Scientist: The target is a RidA family protein from Actinomycetes: MLGRVTIERSNPPALHATPGYHHVTKIRADELVMLAGQCPLQPSGELAKGGLTGQTEQVIQNILVALDAAGATPTDVVRTVIYVASPVREQLSAVWTQLNESPLAPAFTSASTLLGVAQLGFPGQLVEIDVTAAL

The starting binder is a nanobody, numbered sequentially rather than by an antibody scheme: QVQLQESGGGLVQPGGSLRLSCAASGSTISINVVGWYRQAPGKQRELVAAISRLGYTFYADSVKGRFTISRDNAKNTVYLQMNSLKPEDTAVYYCTAWDREEVEEYWGQGTQVTVSS

Predicted structure:
Amino acid sequence: MLGRVTIERSNPPALHATPGYHHVTKIRADELVMLAGQCPLQPSGELAKGGLTGQTEQVIQNILVALDAAGATPTDVVRTVIYVASPVREQLSAVWTQLNESPLAPAFTSASTLLGVAQLGFPGQLVEIDVTAAL
Amino acid sequence: QVQLQESGGGLVQPGGSLRLSCAASGSTISINVVGWYRQAPGKQRELVAAISRLGYTFYADSVKGRFTISRDNAKNTVYLQMNSLKPEDTAVYYCTAWDREEVEEYWGQGTQVTVSS
Repeated sequence: MLGRVTIERSNPPALHATPGYHHVTKIRADELVMLAGQCPLQPSGELAKGGLTGQTEQVIQNILVALDAAGATPTDVVRTVIYVASPVREQLSAVWTQLNESPLAPAFTSASTLLGVAQLGFPGQLVEIDVTAAL
Repeated sequence: QVQLQESGGGLVQPGGSLRLSCAASGSTISINVVGWYRQAPGKQRELVAAISRLGYTFYADSVKGRFTISRDNAKNTVYLQMNSLKPEDTAVYYCTAWDREEVEEYWGQGTQVTVSS
């Protein structure tokens, strides 16, 4: 592999245990890849069906497509922010679990933030994810 | 600590089929996501298909309906069944595996697939 990137993930022992992400992601890289917030829209522009679960599946697919187009793999992801339009903590946990059971799972070992929000930008939108990768 | 061995590549005529295998050995207990990438000469590497530990899959649009990824966890082996092959599928195919606990990505050395009359 000809990569010149280093990505160091660590959990200082003085910080709490996490459910899979690392507290610190430190990088040395030539390029940052910033994705626009990925929304649960199909290529047609139609909102994915199936509620939060179906929308999360669509966002996972969209992120995998966008990363690949930029020449990145999920393991190159160094930062995520996960927005869920829900006041119900259990729905946030369900999204986290779904992400970590998917082919995008490596992305969520880096520094990650999971938030409940009142609204997202598209009508009916329940989830959006910001992703930054380093090459 | 993990080694990936691809097999099943070769020369095939358009419309033909191949089945690639990726066998993992070593410290494999926490291998989660396995994927197939391909790279043709002078082209960017691209993700072809991936499968998570629980069987969730991803396929690139260029291969949907023609390729199927599957995994046999008992054998630590992932397969890529490639049907209706086209000259555009000609590439070196690399298996990748991601270890959740070690937070490490492993790559095989690649297997050549050539689709030509």

Colleague: All structures and binding effects here are predictions from modelled interfaces, not measurements.

Scientist: What happens to binding in the R100G variant?

Colleague: It likely goes down sharply. Arg100, in the binder's CDR3 loop, hydrogen-bonds to the backbone and side chain of target Asn100. Glycine has no side chain to reach across with and may also loosen the loop. The variant has no reliably modelled pose, so the starting design remains the parent sequence.

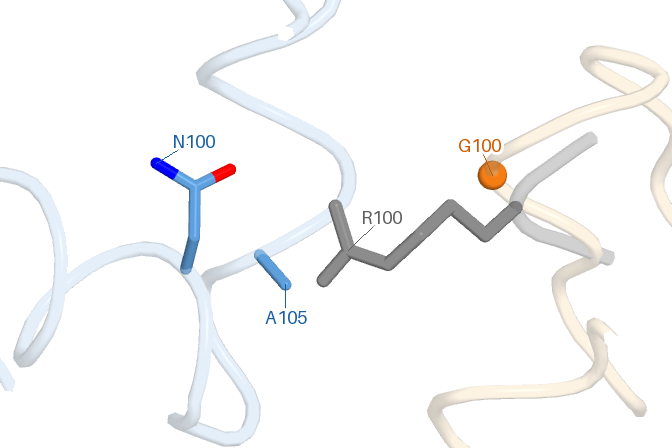
R100G near target Asn100 and Ala105, with the old side chain in gray, the new residue in orange and the target in blue. These views use one predicted model apiece and draw its polar contacts as dashes; only those that persist from model to model count as bonds in the text.

Scientist: What does V33I do to binding?

Colleague: It greatly weakens predicted binding. Val33 in CDR1 rests against target Pro103 and Pro106, whereas isoleucine keeps no consistent contact. Binder Trp98 also loses contact with target Thr75, binder Gln44 loses its hydrogen bond to target Asp68, and binder Glu105 shifts its bond from target Thr75 to Thr73. Perhaps the extra carbon doesn't fit against the rigid prolines and displaces the binder.

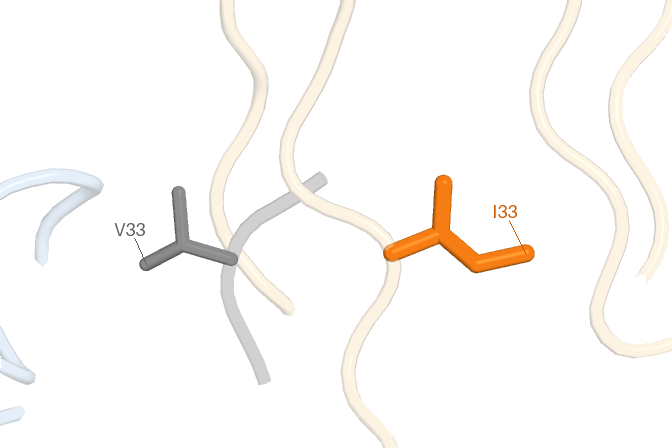
V33I, with the old binder laid onto the new pose and no target residue near enough to draw.

Scientist: Can R100Q be regarded as beneficial for engaging the target?

Colleague: No, it is predicted to be highly detrimental. Glutamine could in principle hydrogen-bond to target Asn100 as arginine does, yet no dependable pose emerges. Polarity alone seems insufficient, and arginine's reach or positive charge may matter.

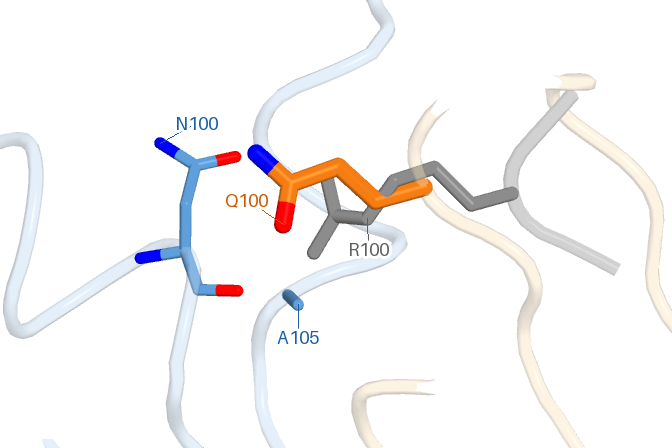
R100Q beside target Asn100 and Ala105.

Scientist: Does E104R make the binder–target association less stable?

Colleague: No, computed stability is about the same. Neither glutamate nor arginine makes lasting contact with the target from this CDR3 position, which probably explains why even a charge reversal is tolerated. The parent sequence keeps Glu104.

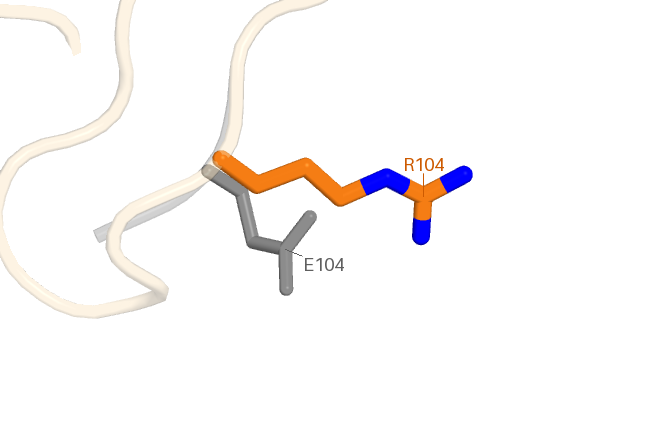
E104R, with no target residue close enough to show.

Scientist: In which direction, if any, does binding change with S52H?

Colleague: Downward: predicted binding deteriorates badly. Ser52 in CDR2 hydrogen-bonds to the backbone of target Glu101 and nestles against target Ser102 and Pro103. A small hydroxyl suits such a close approach to a loop. The histidine ring is probably too bulky, though the variant's placement is too uncertain to confirm that.

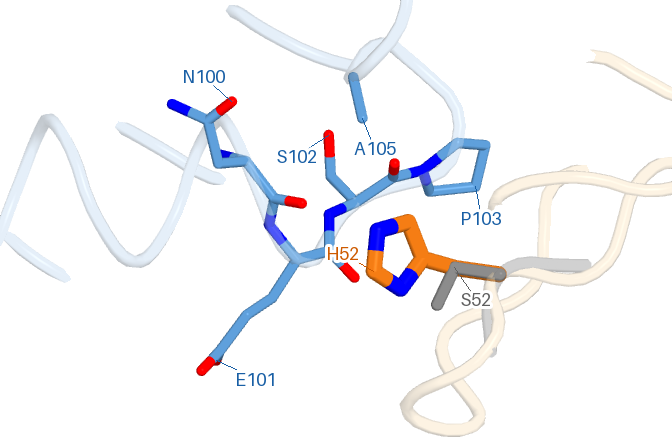
S52H laid onto the earlier design's pose, near target Glu101, Ser102 and Pro103.

Scientist: What happens to binding in the F58R variant?

Colleague: It likely falls a long way. Phe58 in CDR2 covers Gln61, Leu64 and Val65 on a target helix, along with Pro103 in the neighbouring target loop. That largely nonpolar patch suits an aromatic ring, and burying arginine's charge there would presumably be costly. No convincing bound arrangement is found.

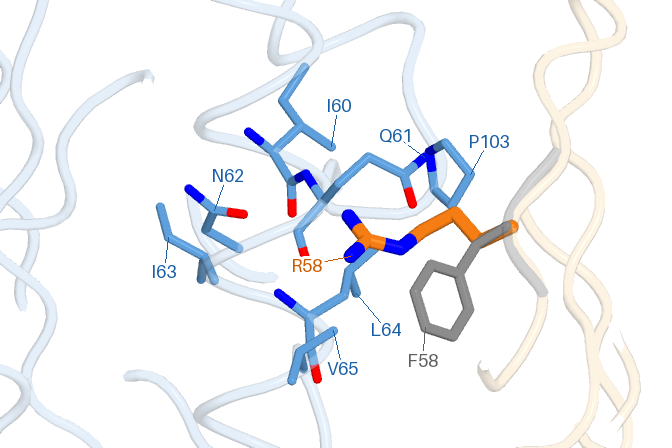
F58R superimposed on the earlier design's pose, with target residues including Gln61, Leu64, Val65 and Pro103.

Scientist: What does L54A do to binding?

Colleague: It strengthens predicted binding, and Ala54 joins the parent sequence. Leucine at this CDR2 position lies against target Glu101, and alanine keeps that contact, so the contacts don't explain the gain. One possibility is that a methyl group sits more comfortably beside a charged residue than a large, greasy side chain does.

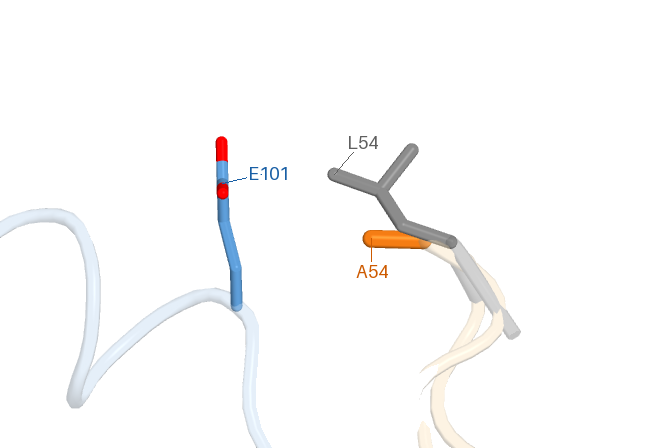
L54A next to target Glu101.

Scientist: Can F58Y be considered beneficial?

Colleague: No, it is predicted to be inconsequential relative to the new parent sequence. Tyrosine meets target Gln61, Leu64, Val65 and Pro103 just as phenylalanine does. The shared ring appears to do the work, with the hydroxyl tolerated but adding nothing evident. The binder keeps Phe58.

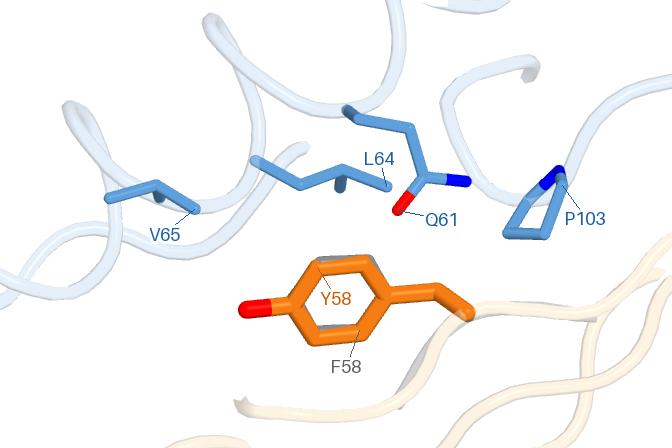
F58Y against target Gln61, Leu64, Val65 and Pro103.

Scientist: Does F58L make the association less stable?

Colleague: Yes, the modelled association becomes much less stable. Leucine still reaches target Leu64 and Pro103 but gives up Gln61 and Val65. Binder Val33, Leu47 and Ser52 also lose some packing. New contacts, from binder Tyr56 to target Ser102 and from the backbone of binder Tyr59 to target Gln61, don't compensate. This suggests that the patch needs a broad, flat ring as well as hydrophobicity.

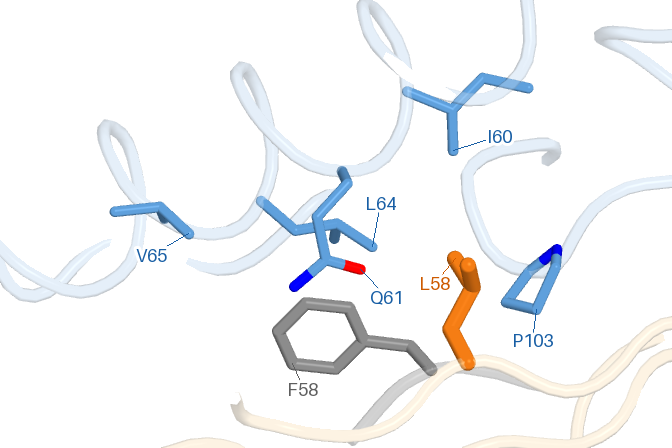
F58L with target Ile60, Gln61, Leu64, Val65 and Pro103.

Scientist: For the E105L variant, what is the direction of any change?

Colleague: Steeply downward, by prediction. Glu105 in CDR3 both touches target Thr75 and hydrogen-bonds to it. Leucine stays in contact but cannot accept a bond from the threonine hydroxyl. In the binder's framework, Gln44 also loses its bonds to the backbone of target Asp68 and Ala69, and Leu47 no longer leans on target Asp68. The glutamate may therefore help align the wider interface.

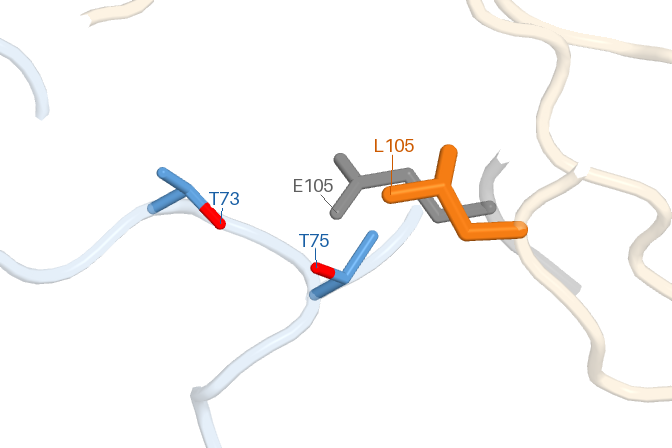
E105L beside target Thr73 and Thr75.

Scientist: What happens to binding with Y56D?

Colleague: It likely drops severely, and the binder can't be placed with confidence. Tyr56 in CDR2 lies against target Glu101. Aspartate removes the ring's packing surface and would bring a negative charge close to that glutamate; either could account for the loss.

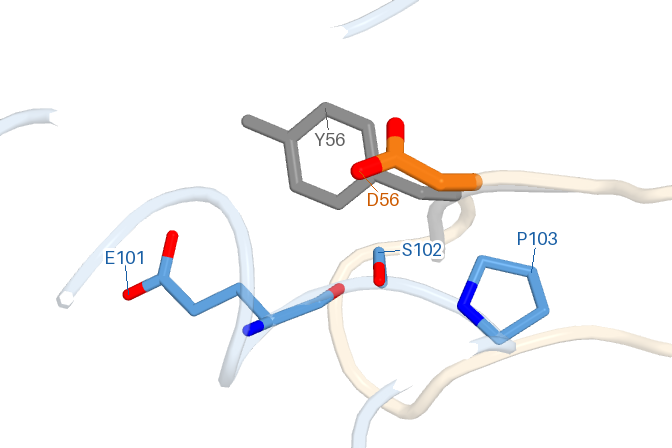
Y56D near target Glu101, Ser102 and Pro103.

Scientist: What does the W98M substitution do?

Colleague: It is expected to weaken binding greatly. Trp98 in CDR3 spans target Thr75, Ala105, Pro106 and Thr109. Methionine keeps Thr75 and Pro106 but trades the others for target Thr73 and Pro74. Binder Tyr37 also loses target Thr73, and binder Arg100 loses its bond to the backbone of target Asn100. A slim, flexible chain apparently can't bridge this surface as the rigid indole does.

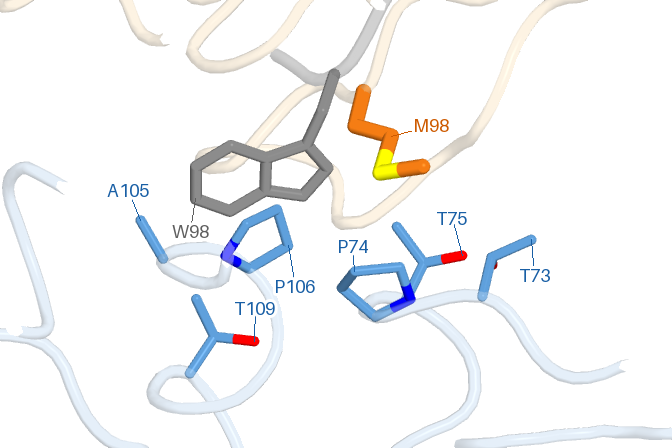
W98M among target Thr73, Pro74, Thr75, Ala105, Pro106 and Thr109.

Scientist: Can W98T be regarded as beneficial?

Colleague: No, it is strongly detrimental in the predictions, with no trustworthy pose. Threonine is much shorter than tryptophan and probably leaves the space between target Thr75 and the helical residues Ala105, Pro106 and Thr109 unfilled. As with methionine, the missing ring is a plausible cause.

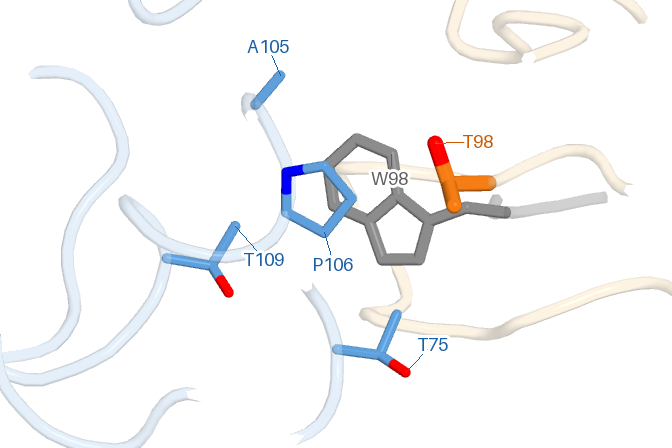
W98T with target Thr75, Ala105, Pro106 and Thr109.

Scientist: Does S52N make the association less stable?

Colleague: Yes, it is predicted to be far less stable, and no clear binding mode emerges. Asparagine can donate a hydrogen bond, but its amide needs more room than serine's hydroxyl. Together with the histidine result, this points to a tight space beside the backbone of target Glu101.

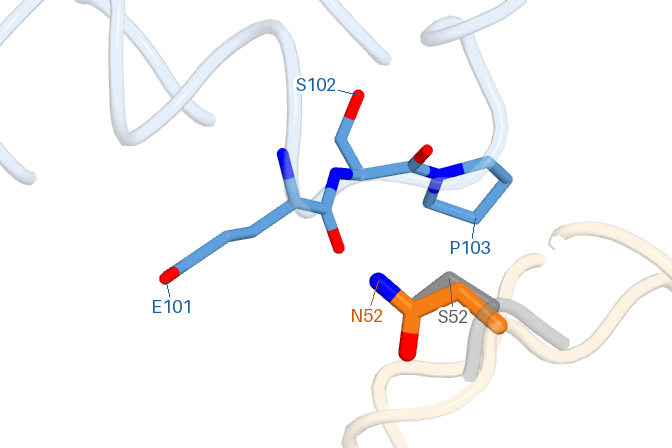
S52N overlaid on the earlier design's pose, beside target Glu101, Ser102 and Pro103.

Scientist: Which way, if at all, does binding move with V103N?

Colleague: Upward: predicted binding improves, and Asn103 is carried forward. In the parent sequence, Val103 of CDR3 touches target Arg9. Asparagine instead sits against target Thr109 and hydrogen-bonds to it, which valine's side chain cannot do. Binder Glu105 also gains a bond to target Thr73, while binder Val33 loses contact with target Pro106. The added bonds to the threonines plausibly outweigh the lost packing.

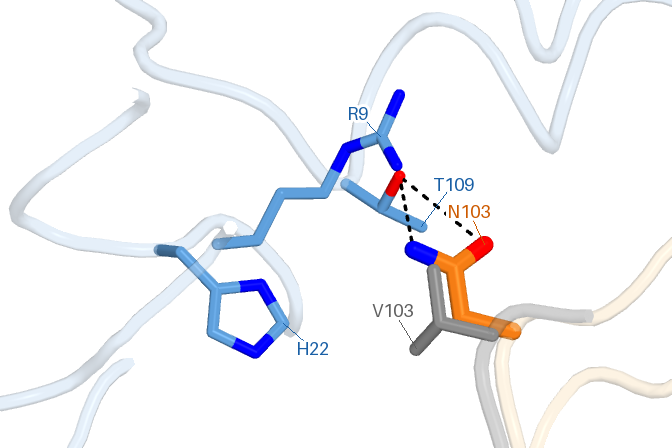
V103N with target Arg9, His22 and Thr109.

Scientist: What happens to binding in the R100N variant?

Colleague: It likely goes down a great deal, and the parent sequence stays as it is. There, binder Arg100 hydrogen-bonds to the backbone of target Asn100; with asparagine, the pose is unresolved. Like glycine and glutamine, asparagine is shorter than arginine and uncharged, so these variants can't separate length from charge.

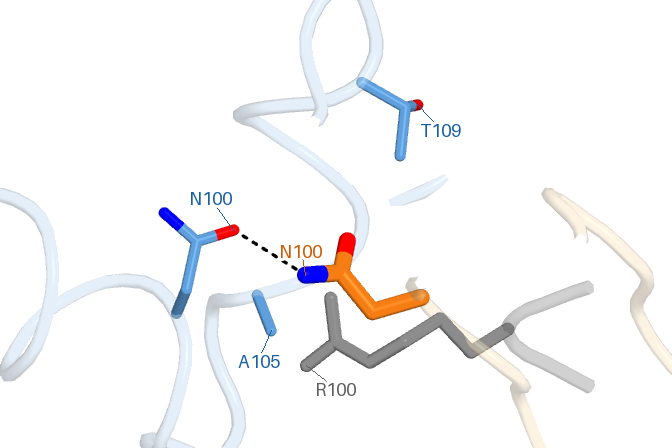
R100N near target Asn100, Ala105 and Thr109.

Scientist: Which design comes out best overall?

Colleague: The one carrying L54A and V103N, which is predicted to bind far better than the start and has a confidently modelled interface: QVQLQESGGGLVQPGGSLRLSCAASGSTISINVVGWYRQAPGKQRELVAAISRAGYTFYADSVKGRFTISRDNAKNTVYLQMNSLKPEDTAVYYCTAWDREENEEYWGQGTQVTVSS

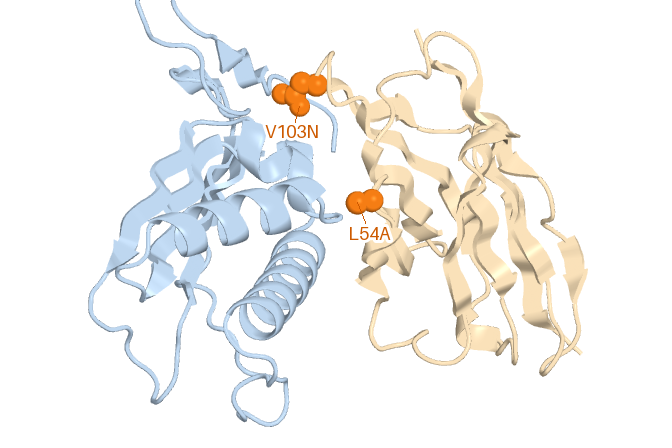
The whole final complex, with the target in pale blue, the binder in pale orange and the side chains changed by L54A and V103N as orange spheres.

Scientist: So what does this target want from a binder?

Colleague: The predictions favor aromatic anchors: phenylalanine or tyrosine at binder position 58, over target Leu64, Val65 and Pro103, and tryptophan at 98, stretching from target Thr75 to Thr109. Beside target Pro103, they favor the binder's compact Val33 and Ser52. Near target Glu101, they favor keeping binder Tyr56 and using alanine rather than leucine at 54.

Around that packing, they favor well-placed hydrogen bonds: binder Arg100 to the backbone of target Asn100, binder Asn103 to target Thr109, and binder Glu105 to target Thr73 and Thr75. Framework residues Tyr37, Gln44 and Leu47 also contact the target, though no variant tests them.

They argue against adding bulk at binder positions 33 or 52, removing the rings at 58 or 98, placing an acid at 56, swapping Arg100 for a shorter neutral residue, or making position 105 nonpolar.